Student: The target is the bacterial RQC P-site tRNA stabilizing factor, or possibly one domain of it.

Target sequence: MRLDKFLKVSRLIKRRTVANTVSEMGRVLVNGNPAKPAKQLKIGDVIEIEYSNRVEKVEVIVIPTGNVSVQEASNLYKVL

Starting nanobody: QVQLVESGGGSVQAGGSLRLSCAASGRNFGDYTMAWFRQAPGKERENVAVIIVFIGTAYYAESVKGRFTISRDNAKNTVYLQMNSLKPEDTAVYYCAATKSPTNDEPEPSEVDYWGQGTQVTVSS

Backbone model:
Amino acid sequence: MRLDKFLKVSRLIKRRTVANTVSEMGRVLVNGNPAKPAKQLKIGDVIEIEYSNRVEKVEVIVIPTGNVSVQEASNLYKVL
Amino acid sequence: QVQLVESGGGSVQAGGSLRLSCAASGRNFGDYTMAWFRQAPGKERENVAVIIVFIGTAYYAESVKGRFTISRDNAKNTVYLQMNSLKPEDTAVYYCAATKSPTNDEPEPSEVDYWGQGTQVTVSS
């Protein structure tokens, strides 16, 4: 699954276009490296989102194959 | 706790310009989404412009695109709304708003965590 799609379906970033922009600006790291929106994720990947005053760090737990409800979205990752 | 203080409202002739300011107090200004809303008499409060502060990206309602510009000054913890080519239909109370979600480019009023008290903008024909 693409990085920008995962950020959207997990609701880490509400809209895919915003997730794309944040990633293109180098604010999203996958396993410690700046990642493009098209980066393919796998289970166990570590995502860091670099805000101004904090970093949100998560581990990918589930790559979904179907629809993800709002209630299930936070189950796709573990906060580190 | 964040406090938002608006300024720059007033009366202007159609075609004129105004600049609104919103000074934010408190920590973590850069981790907020900042927005301007407006409420005309008898209407619901509507989003006009949004800035995602940490990346500086702006979003606009269709009715104000090309006329309004939202911007930020991180050193002053302040957002601005430059309003050009004003029309009578822009008459409203304008509210500064902040959300704790740093990436919400279309906040609903229910998603806003902090509101300013509002400033009146009146555009006469």
């Amino acid at each position: 699954m693409r990085l920008d799609k995962f950020l959207k379906v997990s609701r880490l970033i509400k809209r895919r276009t915003v997730a794309n922009t944040v990633s293109e600006m180098g604010r999203v790291l996958v396993n410690g490296n700046p990642a493009k929106p098209a980066k393919q994720l796998k289970i166990g990947d570590v995502i860091e989102i670099e805000y101004s005053n904090r970093v949100e760090k998560v581990e990918v737990i589930v790559i979904p194959t179907g629809n993800v409800s709002v209630q299930e979205a936070s189950n796709l990752y573990k906060v580190l | 706790q964040v406090q938002l203080v608006e300024s720059g409202g007033g009366s202007v002739q159609a075609g004129g310009s105004l600049r609104l300011s919103c000074a934010a107090s408190g920590r973590n200004f850069g981790d907020y989404t900042m927005a301007w809303f407006r409420q005309a008499p008898g209407k619901e409060r509507e989003n006009v412009a949004v800035i995602i502060v940490f990346i500086g990206t702006a979003y606009y309602a269709e009715s104000v695109k090309g006329r309004f510009t939202i911007s930020r000054d991180n050193a002053k913890n302040t957002v601005y709304l430059q309003m050009n080519s004003l029309k009578p239909e822009d008459t409203a109370v304008y509210y500064c708003a902040a959300t704790k979600s740093p990436t919400n480019d279309e906040p609903e009023p229910s998603e806003v965590d902090y509101w300013g008290q509002g400033t009146q903008v009146t555009v006469s024909s």

Where is the site?

Tutor: It spans the target's helical V18, V22 and M25, a loop carrying I13, K14 and R15, and further loop residues R27, Y51, S52 and N53. All structures here are computer models, and binding effects are predicted from them rather than measured.

Student: The first step is T103S with N104S in the binder's CDR3. T103 rests against target I13 and V18, and N104 hydrogen-bonds to target K14. Does binding get worse or better?

Tutor: Far worse, the prediction says. No reliable pose emerges. Serine may be too small to preserve those contacts.

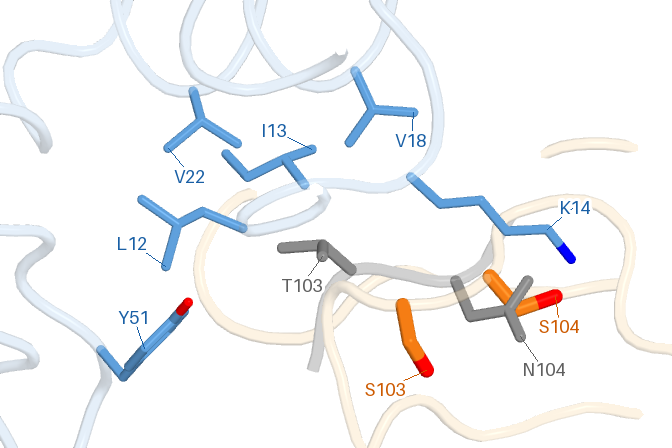
T103S and N104S overlaid on the earlier pose near target I13, K14 and V18, with old side chains gray, new ones orange and target residues blue. Dashes in these pictures mark polar contacts in a single prediction; only those that persist from model to model count as bonds in the text.

Student: How does I55S with D105F rank? In CDR2, I55 contacts target M25; in CDR3, D105 touches target V18 and salt-bridges to R15.

Tutor: Far below the start in predicted binding, with no trustworthy placement. Losing a hydrophobic contact, a charge pair or both could explain it.

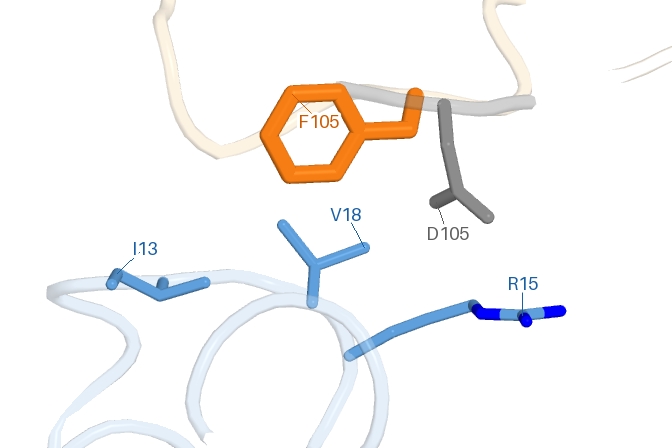
D105F overlaid on the earlier pose, near target R15 and V18.

Student: Should G30D with T57I go into affinity maturation? The backbone of CDR1's G30 hydrogen-bonds to target S52, while CDR2's T57 grazes target T21 and M25.

Tutor: Yes, predicted binding improves, making this the current lead. Both new residues only brush the target, but binder N28 gains a hydrogen bond to target N53, and binder D31 gains one to S52, plus packing against Y51. The benefit may be indirect, and neither mutation can take sole credit.

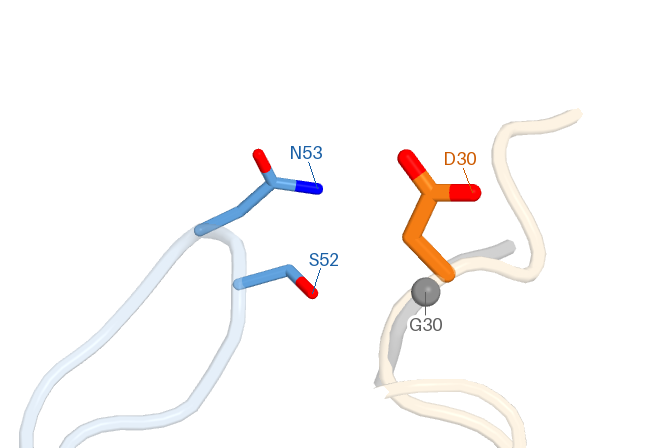
G30D beside target S52 and N53.

Student: Does F54S with T103K help or hurt? CDR2's F54 lies against target V22, R27 and Y51, with a backbone hydrogen bond to R27. Binder T103 touches V18.

Tutor: It is predicted to hurt binding badly, and the pose is unresolved. Serine probably cannot replace the ring's broad surface, and lysine brings charge to a hydrophobic patch.

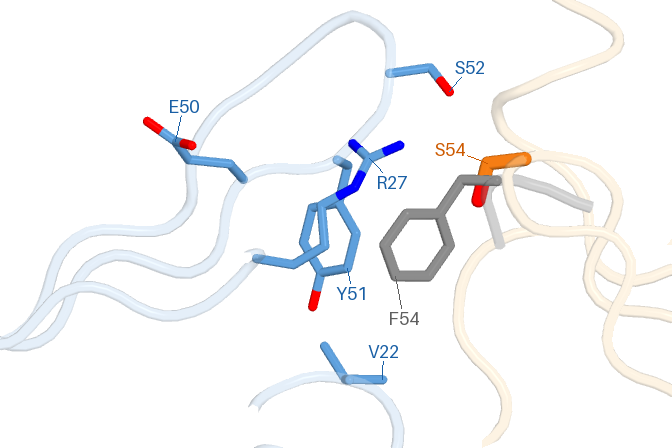
F54S overlaid on the earlier pose, near target V22, R27 and Y51.

Student: Where does I55V with D105T stand? Binder I55 meets target M25, and D105 meets R15 and V18.

Tutor: Far below the current lead in modelled binding, without a dependable pose. Valine stays hydrophobic but has less reach, and threonine cannot form a salt bridge; either might matter.

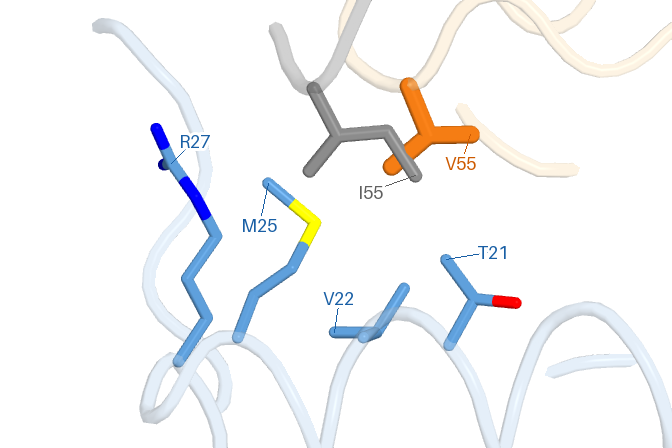
I55V beside target V22 and M25.

Student: Is F54T with Y59L worth including? Binder F54 contacts target V22, R27 and Y51, while CDR2's Y59 skims V18 and T21.

Tutor: No, computed binding falls steeply, and no convincing complex forms. As with serine, a small polar residue at 54 may leave the ring's space unfilled.

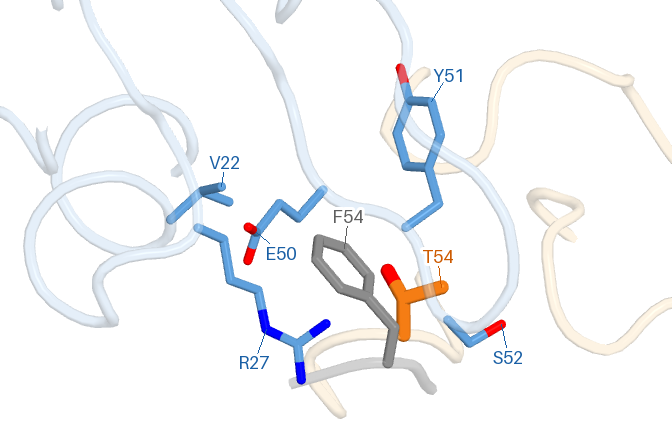
F54T among target V22, R27 and Y51.

Student: Is binding worse or better with S101N and E106H in CDR3? S101 has no lasting target contact. E106 packs and salt-bridges with target R15, and has a backbone hydrogen bond to K14.

Tutor: Better, by prediction, so both join the current lead. N101 still makes no stable contact, and H106 only grazes K14 and R15. The contacts don't explain this gain.

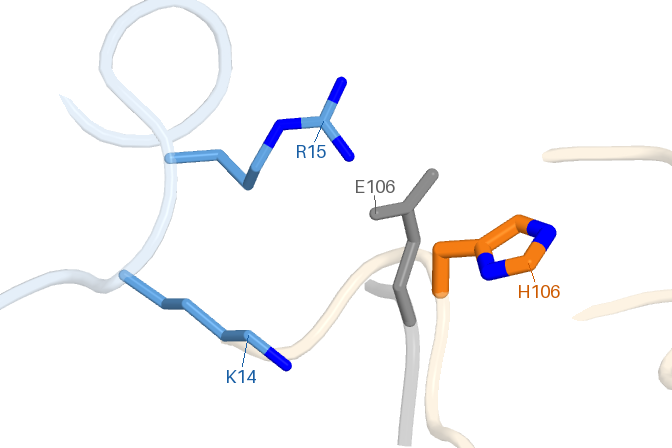
E106H beside target K14 and R15.

Student: How does Y59M with P102R compare? Binder Y59 lightly touches target V18 and T21, and CDR3's P102 sits against target Y51.

Tutor: Its expected binding is far below the current lead's, and its placement is uncertain. Replacing rigid proline with long, charged arginine may disturb the loop, though Y59M could contribute.

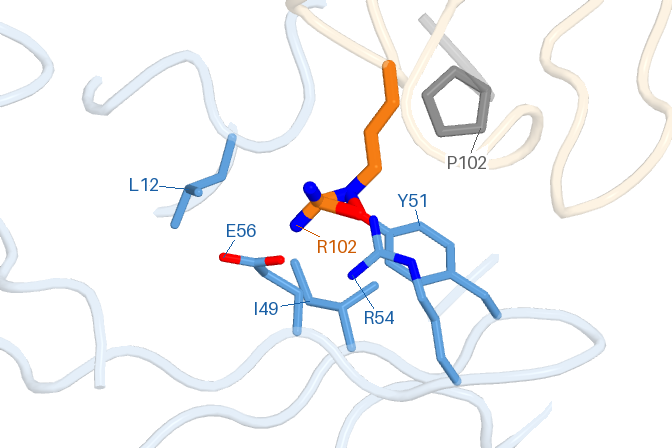
P102R near target Y51, R54 and E56.

Student: Should D31Y with I52V be carried forward? Binder D31 packs against target Y51 and S52 and hydrogen-bonds to the backbone of S52 and N53. CDR2's I52 contacts target V18.

Tutor: No, the pair is predicted to undermine binding severely, leaving no credible pose. Tyrosine probably cannot mimic aspartate's compact hydrogen bonding, and valine may fall short of V18.

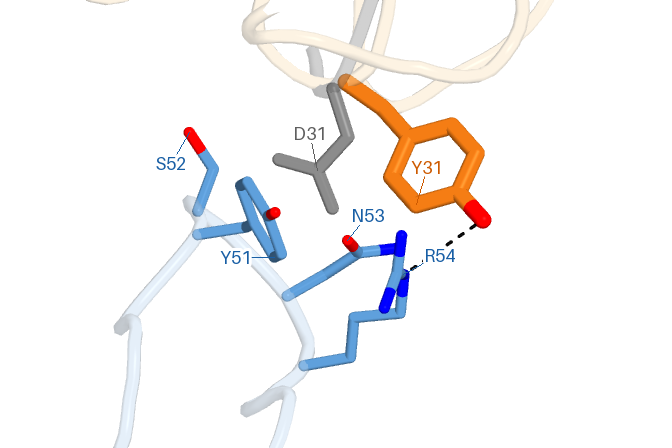
D31Y beside target Y51, S52 and N53.

Student: Does I52T with T103L weaken or strengthen binding? Both original residues touch target V18, and T103 also touches I13.

Tutor: It weakens it greatly in the model. L103 meets target I13, V22 and Y51, and binder F54 and I57 gain packing, but T52 has no persistent contact. Binder N28 loses its bond to N53, and D31 loses Y51 and the S52 backbone. Extra hydrophobic contact apparently cannot offset those losses.

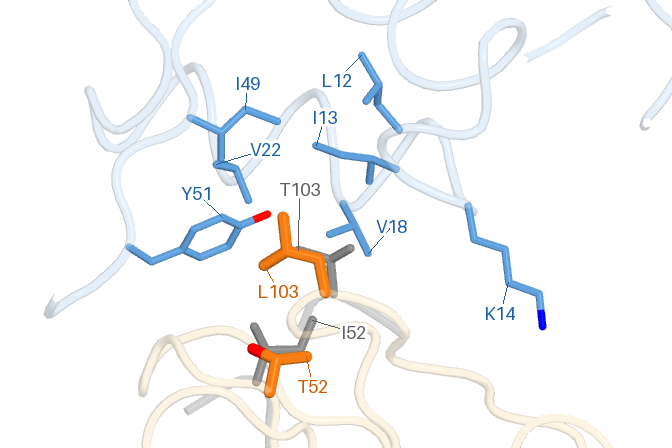
T103L and I52T near target I13, V18, V22 and Y51.

Student: Where would I52L with F54N rank? Binder I52 rests on target V18, and F54 on V22, R27 and Y51.

Tutor: Far beneath the current lead for predicted binding, with no settled pose. Another polar replacement suggests the ring matters, although leucine's different branching could also cost something.

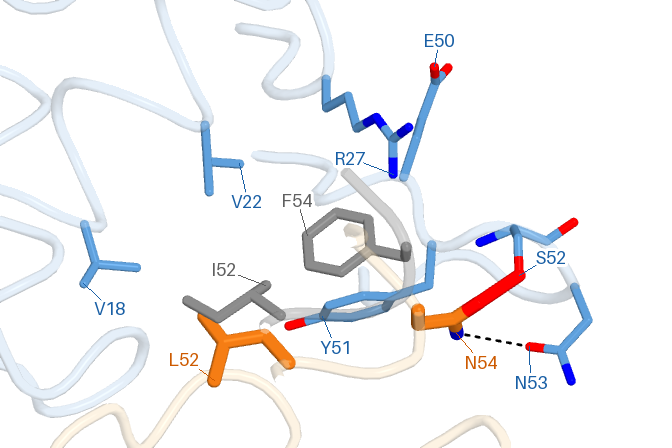
F54N and I52L near target V18, V22, R27 and Y51.

Student: Does D31S with N104E belong in affinity maturation? Binder D31 holds the target's Y51 to N53 loop, while N104 just brushes K14.

Tutor: No, expected binding drops sharply. E104 gains a salt bridge to K14 and binder D30 packs against S52, but S31 only skims N53 and R54. The lost backbone hydrogen bonds plausibly outweigh the new charge pair.

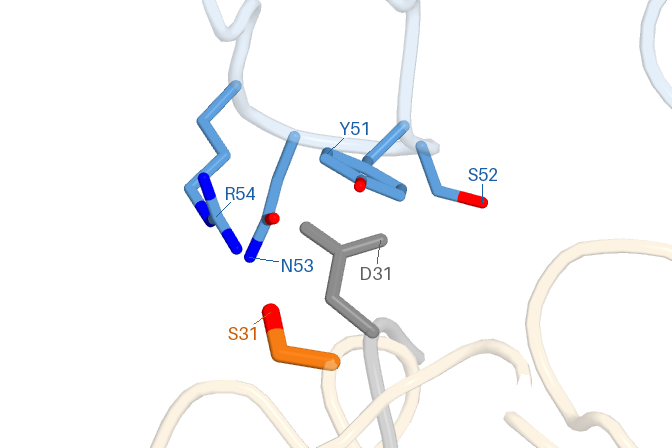
D31S beside target S52, N53 and R54.

Student: Is T103Y with D105F better or worse? Binder T103 contacts target I13 and V18; D105 pairs with R15 and touches V18.

Tutor: Much worse for computed binding, and the pose is unreliable. The aromatic rings may crowd this patch, and phenylalanine offers R15 no opposite charge.

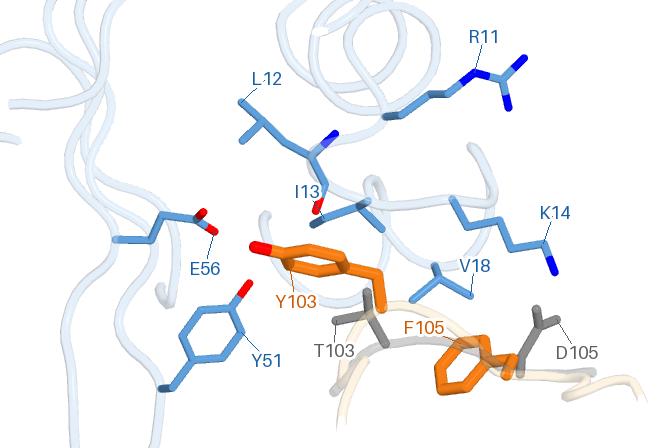
T103Y and D105F overlaid on the earlier pose, near target I13, V18 and Y51.

Student: How does D30G with T103D place? Binder D30 grazes target S52 and N53, and T103 leans on I13 and V18.

Tutor: Far under the current lead, by prediction, with no clear docking position. Burying a carboxylate against hydrophobic residues is probably costly.

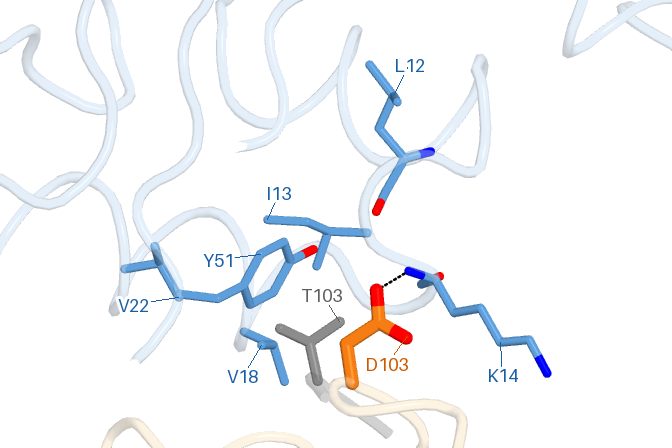
T103D near target I13 and V18.

Student: Would you adopt T103R with H106T? Binder T103 sits against target I13 and V18, while H106 hardly reaches K14 and R15.

Tutor: No, modelled binding is far weaker, with no pose to trust. Arginine may be too large and too positive beside this basic loop, though its effect isn't isolated.

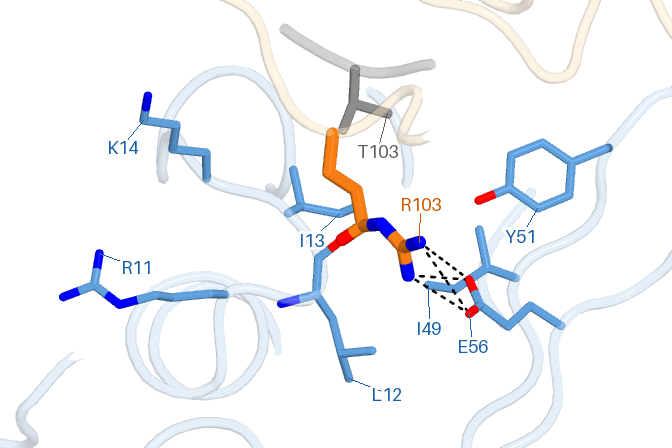
T103R near target R11, I13 and K14.

Student: Which way does binding move with D30S and D105E? Binder D30 skims target S52 and N53; D105 salt-bridges to R15 and contacts V18.

Tutor: Sharply down, in the prediction. S30 remains peripheral. E105 packs against R15 and V18 and hydrogen-bonds to target T17, but lacks the salt bridge. Side-chain length may matter as well as charge.

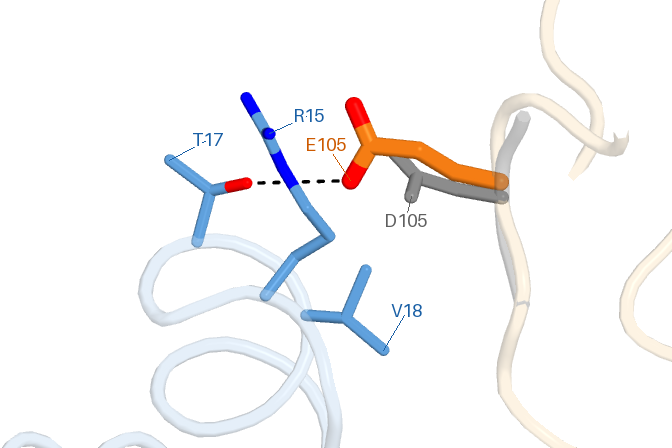
D105E beside target R15, T17 and V18.

Student: How does D30G with I57T rank, restoring those starting residues? Binder D30 brushes target S52 and N53, and I57 now rests on M25.

Tutor: Below the current lead in predicted binding. G30 regains its backbone bond to S52, but T57 only grazes T21 and M25. Binder N28 loses N53 and D31 loses Y51, supporting the idea that the D30 and I57 pair helps seat CDR1.

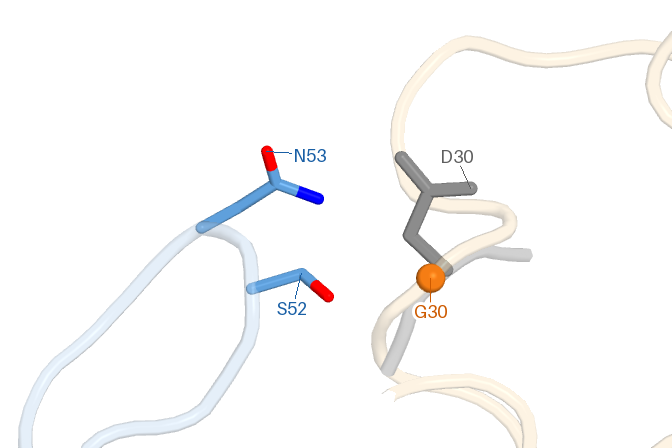
D30G beside target S52 and N53.

Student: Should D31N with D105N go in? Binder D31 bonds to the target backbone at S52 and N53, and D105 pairs with R15.

Tutor: No, binding is expected to suffer greatly. N31 still hydrogen-bonds to S52 and N53, while N105 touches R15 and V18 without a salt bridge. Binder N104 and H106 gain hydrogen bonds to R15, but N28 loses N53 and I52 loses V18. One or both negative charges seem important.

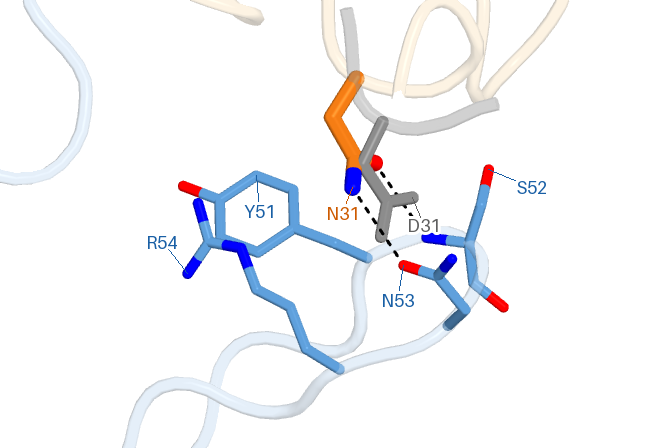
D31N beside target Y51, S52 and N53.

Student: Which design is best overall?

Tutor: The one carrying G30D, T57I, S101N and E106H. Its predicted binding is far better than the start's, with moderate confidence in the interface.

Its sequence: QVQLVESGGGSVQAGGSLRLSCAASGRNFDDYTMAWFRQAPGKERENVAVIIVFIGIAYYAESVKGRFTISRDNAKNTVYLQMNSLKPEDTAVYYCAATKNPTNDHPEPSEVDYWGQGTQVTVSS

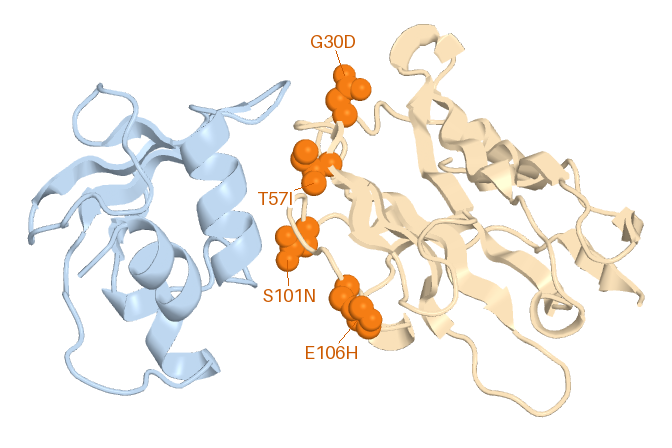
The final complex, with the target pale blue, the binder pale orange and the mutated side chains as orange spheres.

Student: What does this target want from a binder?

Tutor: Mutations come in pairs here, so single-position preferences are inferences. The predictions favor a hydrophobic CDR2: I52 on target V18, aromatic F54 against V22, R27 and Y51, and I55 and I57 on M25. In CDR3, they favor compact P102 on target Y51 and T103 against I13 and V18.

Around that core, they favor short acidic side chains, with binder D31 bonding to the target backbone at S52 and N53, and D105 pairing with R15. Binder N28 and E111 add polar links to target N53 and K14, respectively.

The predicted gains come from pairs at the margins, binder positions 30 with 57 and 101 with 106. The models argue against making 54 small or polar, putting bulk or charge at 103, and replacing D31 or D105, even with close chemical relatives.